An antibody Fv against a bacterial XRE family transcriptional regulator

The starting design is an antibody Fv, modelled against a patch of helices and connecting loops on a bacterial XRE family transcriptional regulator.

Target sequence: MPQSLHPLGSAIKKQREKLGLSQEKLAERCGFDRTYISMLERGRRNPSLLNLLKLAEGLETSVSVLTEVYNGTRTNQSRARSANTSRNSRA

Starting design: VH: EVKLVESGGDLVKPGGSLKLSCAASGFTFSDYSMSWVRQTPDKRLEWVATIGHLFDLKYYPDSVKGRFTISRDNAKNTLYLQMSSLKSEDTAMYYCARDEGYFSSFFAYWGQGTTVTVSS VL: DIELTQSPSSLTVTAGEKVTMSCKSSQSLYHDYLKENLLTWYQQKPGQPPKLLIYWASTRHSGVPDRFTGSGSGRDFTLTISSVQAEDLAVYYCQNDNIFYSTFGAGTKLELK

Predicted structure:
């Protein structure tokens, strides 16, 4: 349970620090307590969809971006194209 | 036709309070973030407050935070600005503006403004 | 806190001339998610509220004449009027249009000879 929430917590923290925001400033933007932000970043709270929407707005991004670390978690495809795709991303 | 009409501007003493209103028509009011922008006598423009449309989250610059409160009544298509602890530097023309952006905040529709004067 | 510096503070030109004015930001206005520069230009004629000209640095608002062009990125932005008309007499303001801490420049006043 806490392990599945750590990727989200890390994504929140990374984006907050990128914006130069304290946990208190982010909480103010979202209408949350600072303690709630702290717990989210540590993977100790499972936010509702409505709280994710508030977080995304306060972090100047979307729920899609915040949760993209969960994309492809259960993929079974062979990954021949991943090597070629990585080379193209430097263009 | 989008229309915004401000009212409630007055002469008030320093330390006083005043509530501004903005009547909106010609659009679905609840679908838009709304803002107050003021223009001081030296013609400088200053953002004063924004209220979101989904969660009514409120944003202010440090210069007015704690003294001003933006609010909305979607049933009445009305935006409000409650001002308290007024200072001489709050003297300005106050505009109501519809926010056109998502993550960005720019204004295609403005009212004609209402004048607030803070003087002894 | 993002400061916007507009230059020059005023311009006097003849109708038909090309006009260029600058807005410089103390920090980059590029928004990583939107992939846009959050810089807006307004025109304000005497006795009127501001009028939206350009948003996201270069996107002209509906109904704005083609002679108005916005350009630039990052910290340095320009509004160009390719052939100034008599009705373009106004003050021009730039805005950092981030939803959380929007700020305006001091304006550039355009006068005609």

All structures and effects on binding described here are computed, not measured. Binder residues carry H: for the heavy chain or L: for the light chain and are numbered sequentially along each; target residues have no prefix.

In CDR-H2, H:F55 rests on L53 and K54, H:L57 on C30, and H:Y59 on R29. Framework residue H:K65 forms a salt bridge with E28, near the like charge of K25, and H:F103 of CDR-H3 lies against E60 and T61. In CDR-L1, L:H31 hydrogen-bonds to E60, L:D32 pairs with K18, and L:Y33 covers T61, S62 and V65. In CDR-L3, L:N98 also hydrogen-bonds to E60, while L:F100 spans R29, E57, G58 and E60. Each round modifies the best design so far, called the parent.

1. Where H:F55P + H:L57H + L:Y33F + L:F100G is made, predicted affinity slips. The substitutions remove the rings lying on L53 and K54 and across R29 and E60, put a more polar group by C30, and delete a hydroxyl from the residue covering S62. The variant cannot be placed reliably, and no single substitution can be blamed. The parent stays.

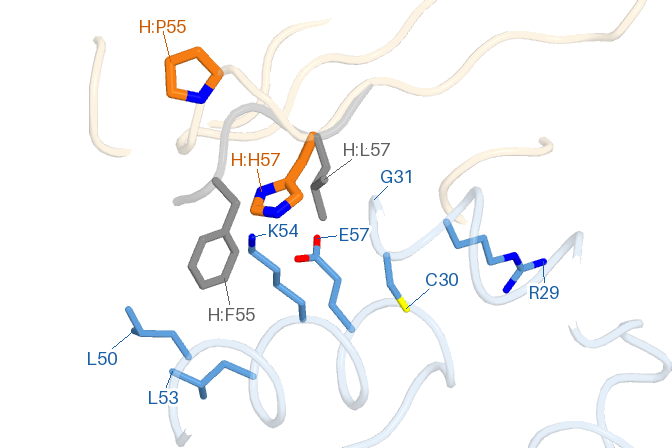
H:L57H and H:F55P are overlaid on the parent's pose near C30, L53 and K54, with old side chains gray, new ones orange and target residues blue. Each close-up shows one of several predicted models, with close polar atoms joined by dashes; a bond that most other predictions lack is treated as absent in the text.

2. Judged against the parent, the L:F100P variant's predicted hold on the target is looser. Phenylalanine offers a flat face to G58 and the side chains of R29, E57 and E60. Proline has much less reach and constrains the backbone; either could matter, but the variant's pose is uncertain. Phenylalanine is kept.

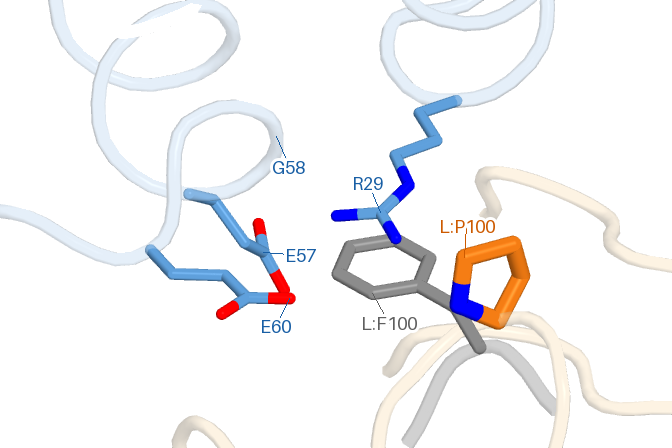
L:F100P is shown with R29, E57, G58 and E60.

3. Variant H:F55W is predicted to be affinity-lowering and is dropped. The parent's phenyl ring meets L53 and K54 on a target helix. The larger indole may fit this surface poorly, though there is no dependable pose to confirm it.

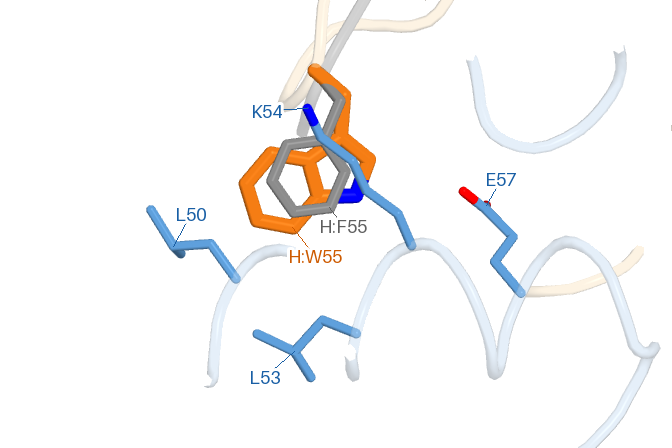
H:F55W is shown beside L50, L53, K54 and E57.

4. Incorporating H:F103T is expected to reduce affinity, so the parent stands. A small, polar, β-branched residue replaces the ring against E60 and T61. Its contacts cannot be assigned, but it plausibly covers too little of this loop.

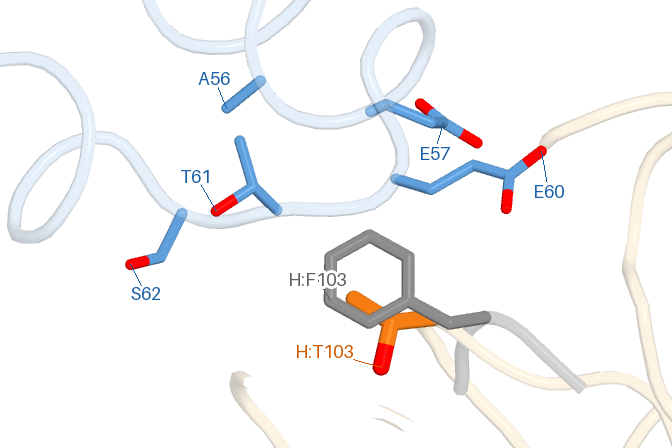
H:F103T is shown near E57, E60 and T61.

5. For the H:F103L variant, predicted affinity relative to the parent rises. Leucine keeps the contact with E60 and exchanges T61 for E57. Meanwhile H:Y102 gains a hydrogen bond to the T61 backbone, and H:F55 reaches L50. A medium-sized aliphatic side chain probably suits the methylene groups of the glutamates while leaving T61 accessible to its neighbour. This variant becomes the parent.

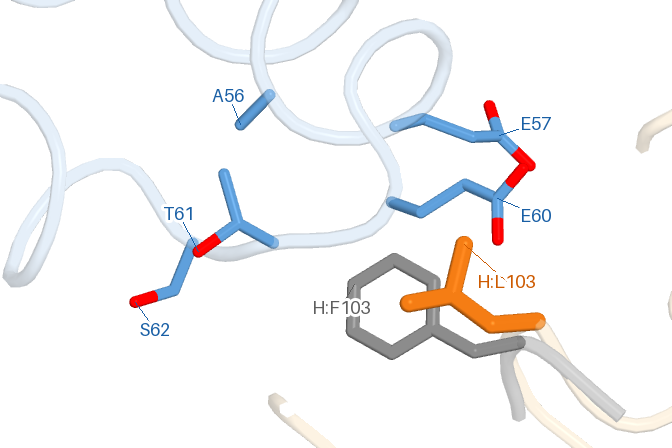
H:F103L is shown with A56, E57, E60, T61 and S62.

6. With L:H31K in place, modelled affinity slips. Histidine both leans on E60 and hydrogen-bonds to it, whereas lysine makes a salt bridge. H:Y59 gains a bond to the R29 backbone and L:Y33 meets E60, but H:L103 leaves E60 and H:Y102 loses its bond to T61. The charge pair apparently does not repay these losses, and histidine stays.

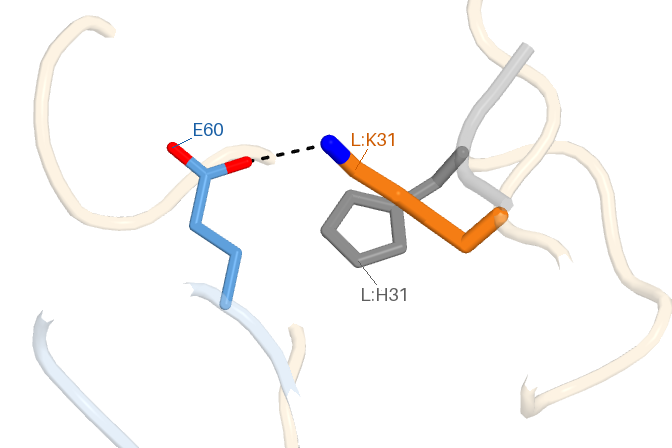
L:H31K is shown next to E60.

7. Compared with the parent, L:F100Y is predicted to hold the target far more loosely and is discarded. Only a hydroxyl is added to the ring spanning R29, E57, G58 and E60, yet no trustworthy pose emerges. The site may lack room for that group, or bury it without a partner.

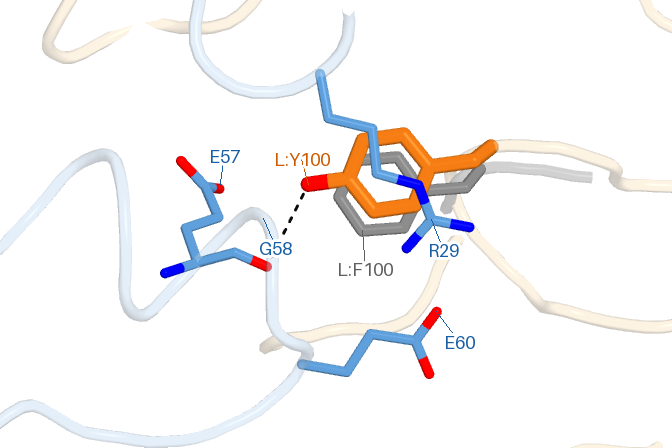
L:F100Y is shown among R29, E57, G58 and E60.

8. Variant H:D99V is computed to be affinity-enhancing and is carried forward. Neither aspartate nor valine at this CDR-H3 position touches the target consistently, but H:Y59 gains a hydrogen bond to E57. The benefit seems indirect: valine may settle the loop, or removing a negative charge may ease the approach to E57 and E60.

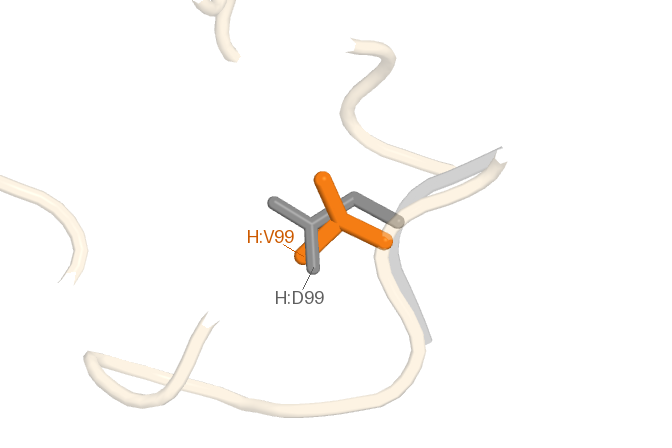
H:D99V is shown with no target residue close enough to draw.

9. Incorporating H:L57F + H:Y102R + L:Y33E + L:F100L is expected to reduce affinity sharply. The set enlarges H:L57, which by now touches both C30 and K54. It also puts charged residues in place of the tyrosines that bond to T61 and cover V65, and removes the ring over G58. Without a reliable pose, their shares in the loss are unclear. The parent is retained.

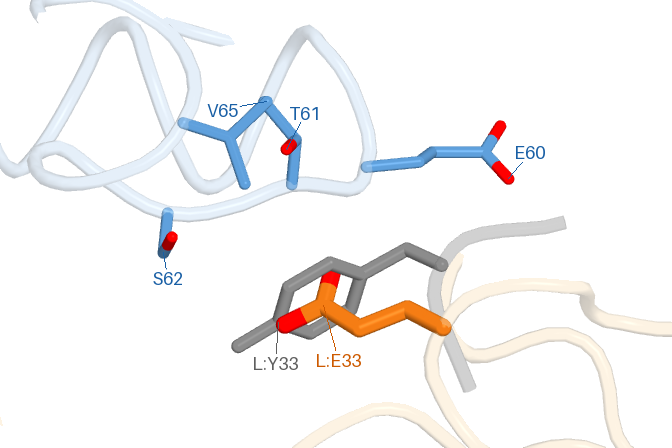
L:Y33E is overlaid on the parent's pose beside E60, T61, S62 and V65.

10. For L:Y101P, predicted affinity falls far below the parent's. This CDR-L3 tyrosine only grazes R29 and E60, so its contacts hardly explain the loss. Proline may distort the loop that presents L:N98 and L:F100, although the variant's placement is unresolved. It is not adopted.

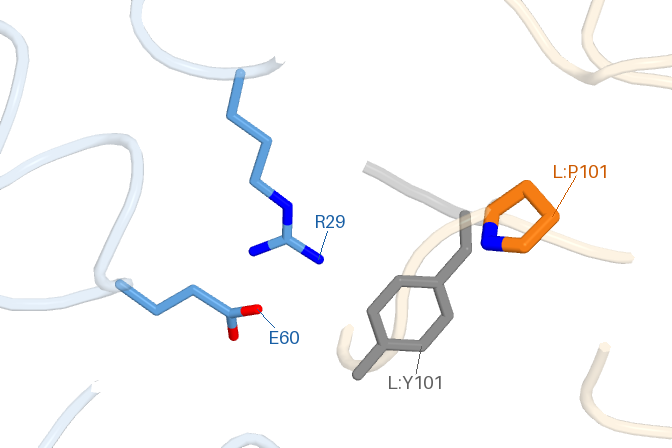
L:Y101P is overlaid on the parent's pose near R29 and E60.

11. Where H:Y59H + H:S105A + L:N37D + L:Y101T is made, predicted affinity climbs. H:H59 stays against R29 but lacks tyrosine's hydrogen bond to E57, and L:T101 brushes only R29. H:105 in CDR-H3 and L:37 in CDR-L1 make no lasting target contact before or after. The contacts do not explain the gain, and no substitution can be credited alone. All four enter the parent.

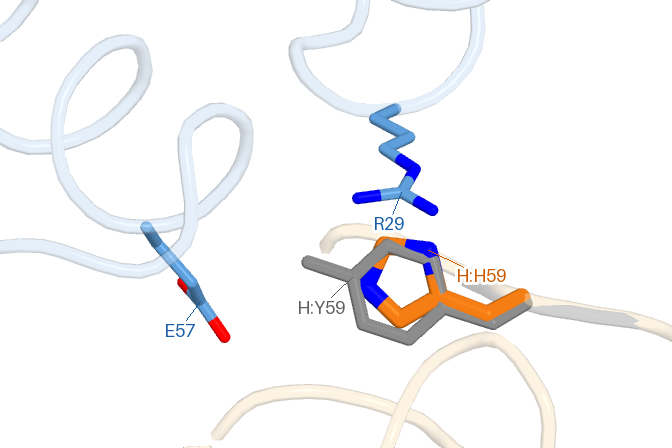
H:Y59H is shown with R29 and E57.

12. Judged against the parent, the H:L57K variant's modelled hold is looser. Lysine remains against K54 and adds a salt bridge to E57, but it gives up C30, and H:H59 loses R29. The lost packing, and perhaps the like charge of K54, seem to outweigh the new ion pair. Leucine stays.

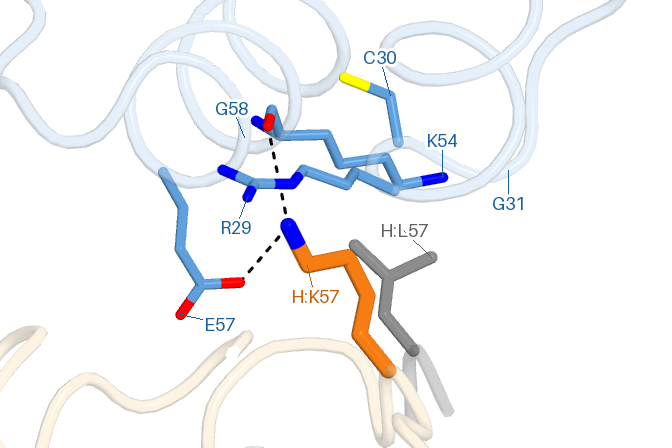
H:L57K is shown near R29, C30, K54 and E57.

13. Variant H:F55I + H:L57E + H:L103I + L:T101V is predicted to be strongly affinity-lowering and is set aside. H:I55 no longer reaches L50, and H:I103 loses E57. H:E57 trades C30 for contact with the target's E57 and a salt bridge to K54, while L:V101 still just skims R29. The pose shifts and H:H59 comes off R29. Thinner packing at several sites is a likely cause, though none is isolated.

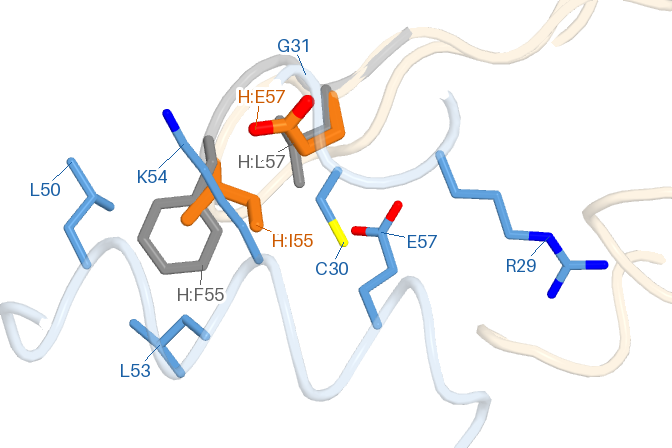
H:L57E and H:F55I are shown near C30, L50, L53 and K54, with the parent overlaid on the variant's pose.

14. Incorporating L:F100L alone is expected to reduce affinity greatly. Leucine retains R29 and E60 but not E57 or G58. The binder shifts, H:H59 exchanges its R29 contact for a hydrogen bond to E57, and H:L103 picks up T61. Hydrophobicity alone appears insufficient here, and the broad, flat ring is kept.

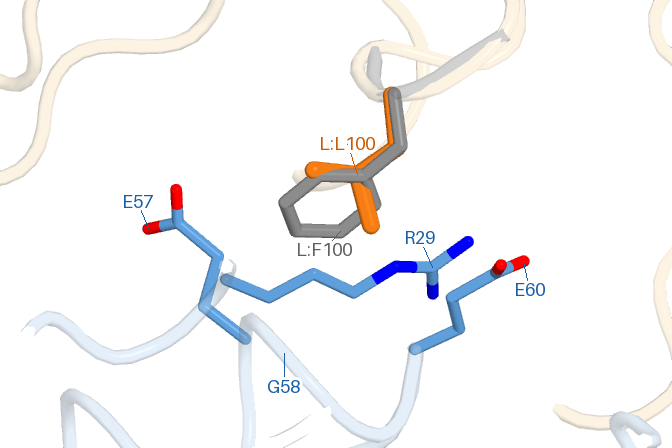
L:F100L is shown with R29, E57, G58 and E60, the parent overlaid on the variant's pose.

15. For the H:L103Y variant, computed affinity relative to the parent falls steeply. Tyrosine keeps E57 and E60, extends to T61 and hydrogen-bonds to its backbone, but H:Y102 loses its own bond there. As in round 5, a ring at H:103 seems to compete with its neighbour, although that exchange does not fully explain so large a loss. Leucine remains.

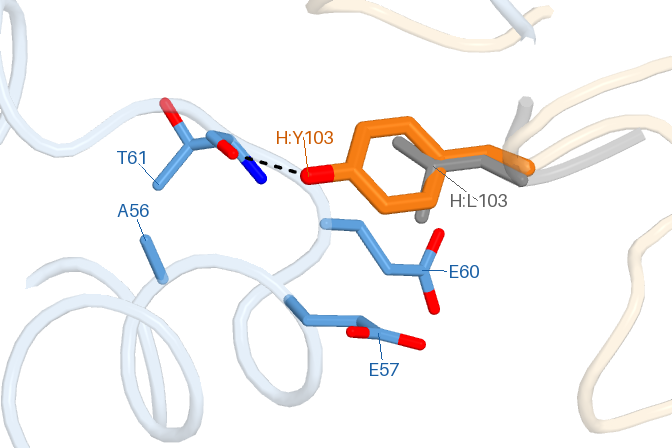
H:L103Y is shown beside E57, E60 and T61, with the parent overlaid on the variant's pose.

The best design is that of round 11, carrying H:Y59H + H:D99V + H:F103L + H:S105A + L:N37D + L:Y101T. It is predicted to bind far better than the starting design, and its interface is modelled with confidence.

Final design: VH: EVKLVESGGDLVKPGGSLKLSCAASGFTFSDYSMSWVRQTPDKRLEWVATIGHLFDLKHYPDSVKGRFTISRDNAKNTLYLQMSSLKSEDTAMYYCARVEGYLSAFFAYWGQGTTVTVSS VL: DIELTQSPSSLTVTAGEKVTMSCKSSQSLYHDYLKEDLLTWYQQKPGQPPKLLIYWASTRHSGVPDRFTGSGSGRDFTLTISSVQAEDLAVYYCQNDNIFTSTFGAGTKLELK

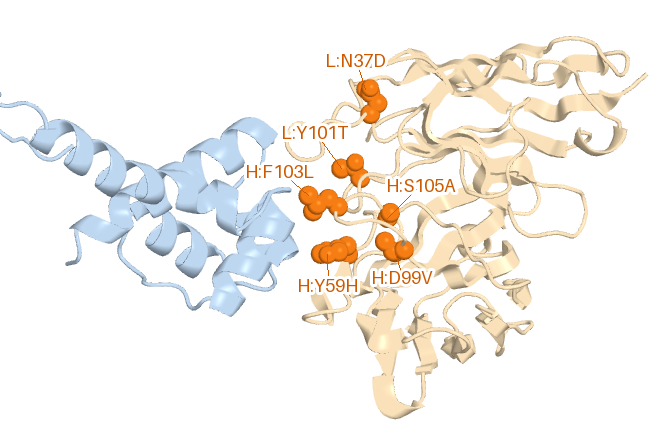
The whole final complex is shown with the target pale blue, the binder pale orange and side chains that differ from the start as orange spheres.

The predictions favor a binder that fits closely over R29, E57, G58, E60 and T61. They prefer phenylalanine at L:100 and leucine at H:103, with H:Y102 free to bond to the T61 backbone. E60 is met by hydrogen bonds from L:H31 and L:N98, while nonpolar H:F55 and H:L57 cover C30 and the helix bearing L50, L53 and K54. L:Y33 and the salt bridges from L:D32 and H:K65 persist but are not tested individually. Valine at H:99 is favored without direct contact, and histidine at H:59 as part of a set.

The predictions disfavor proline at L:100 or L:101, tyrosine or leucine at L:100, tryptophan at H:55, and threonine or a ring at H:103. They also argue against giving up packing for a salt bridge at L:31 or H:57: although this surface is rich in charges, close fit appears to count for more than an added ion pair.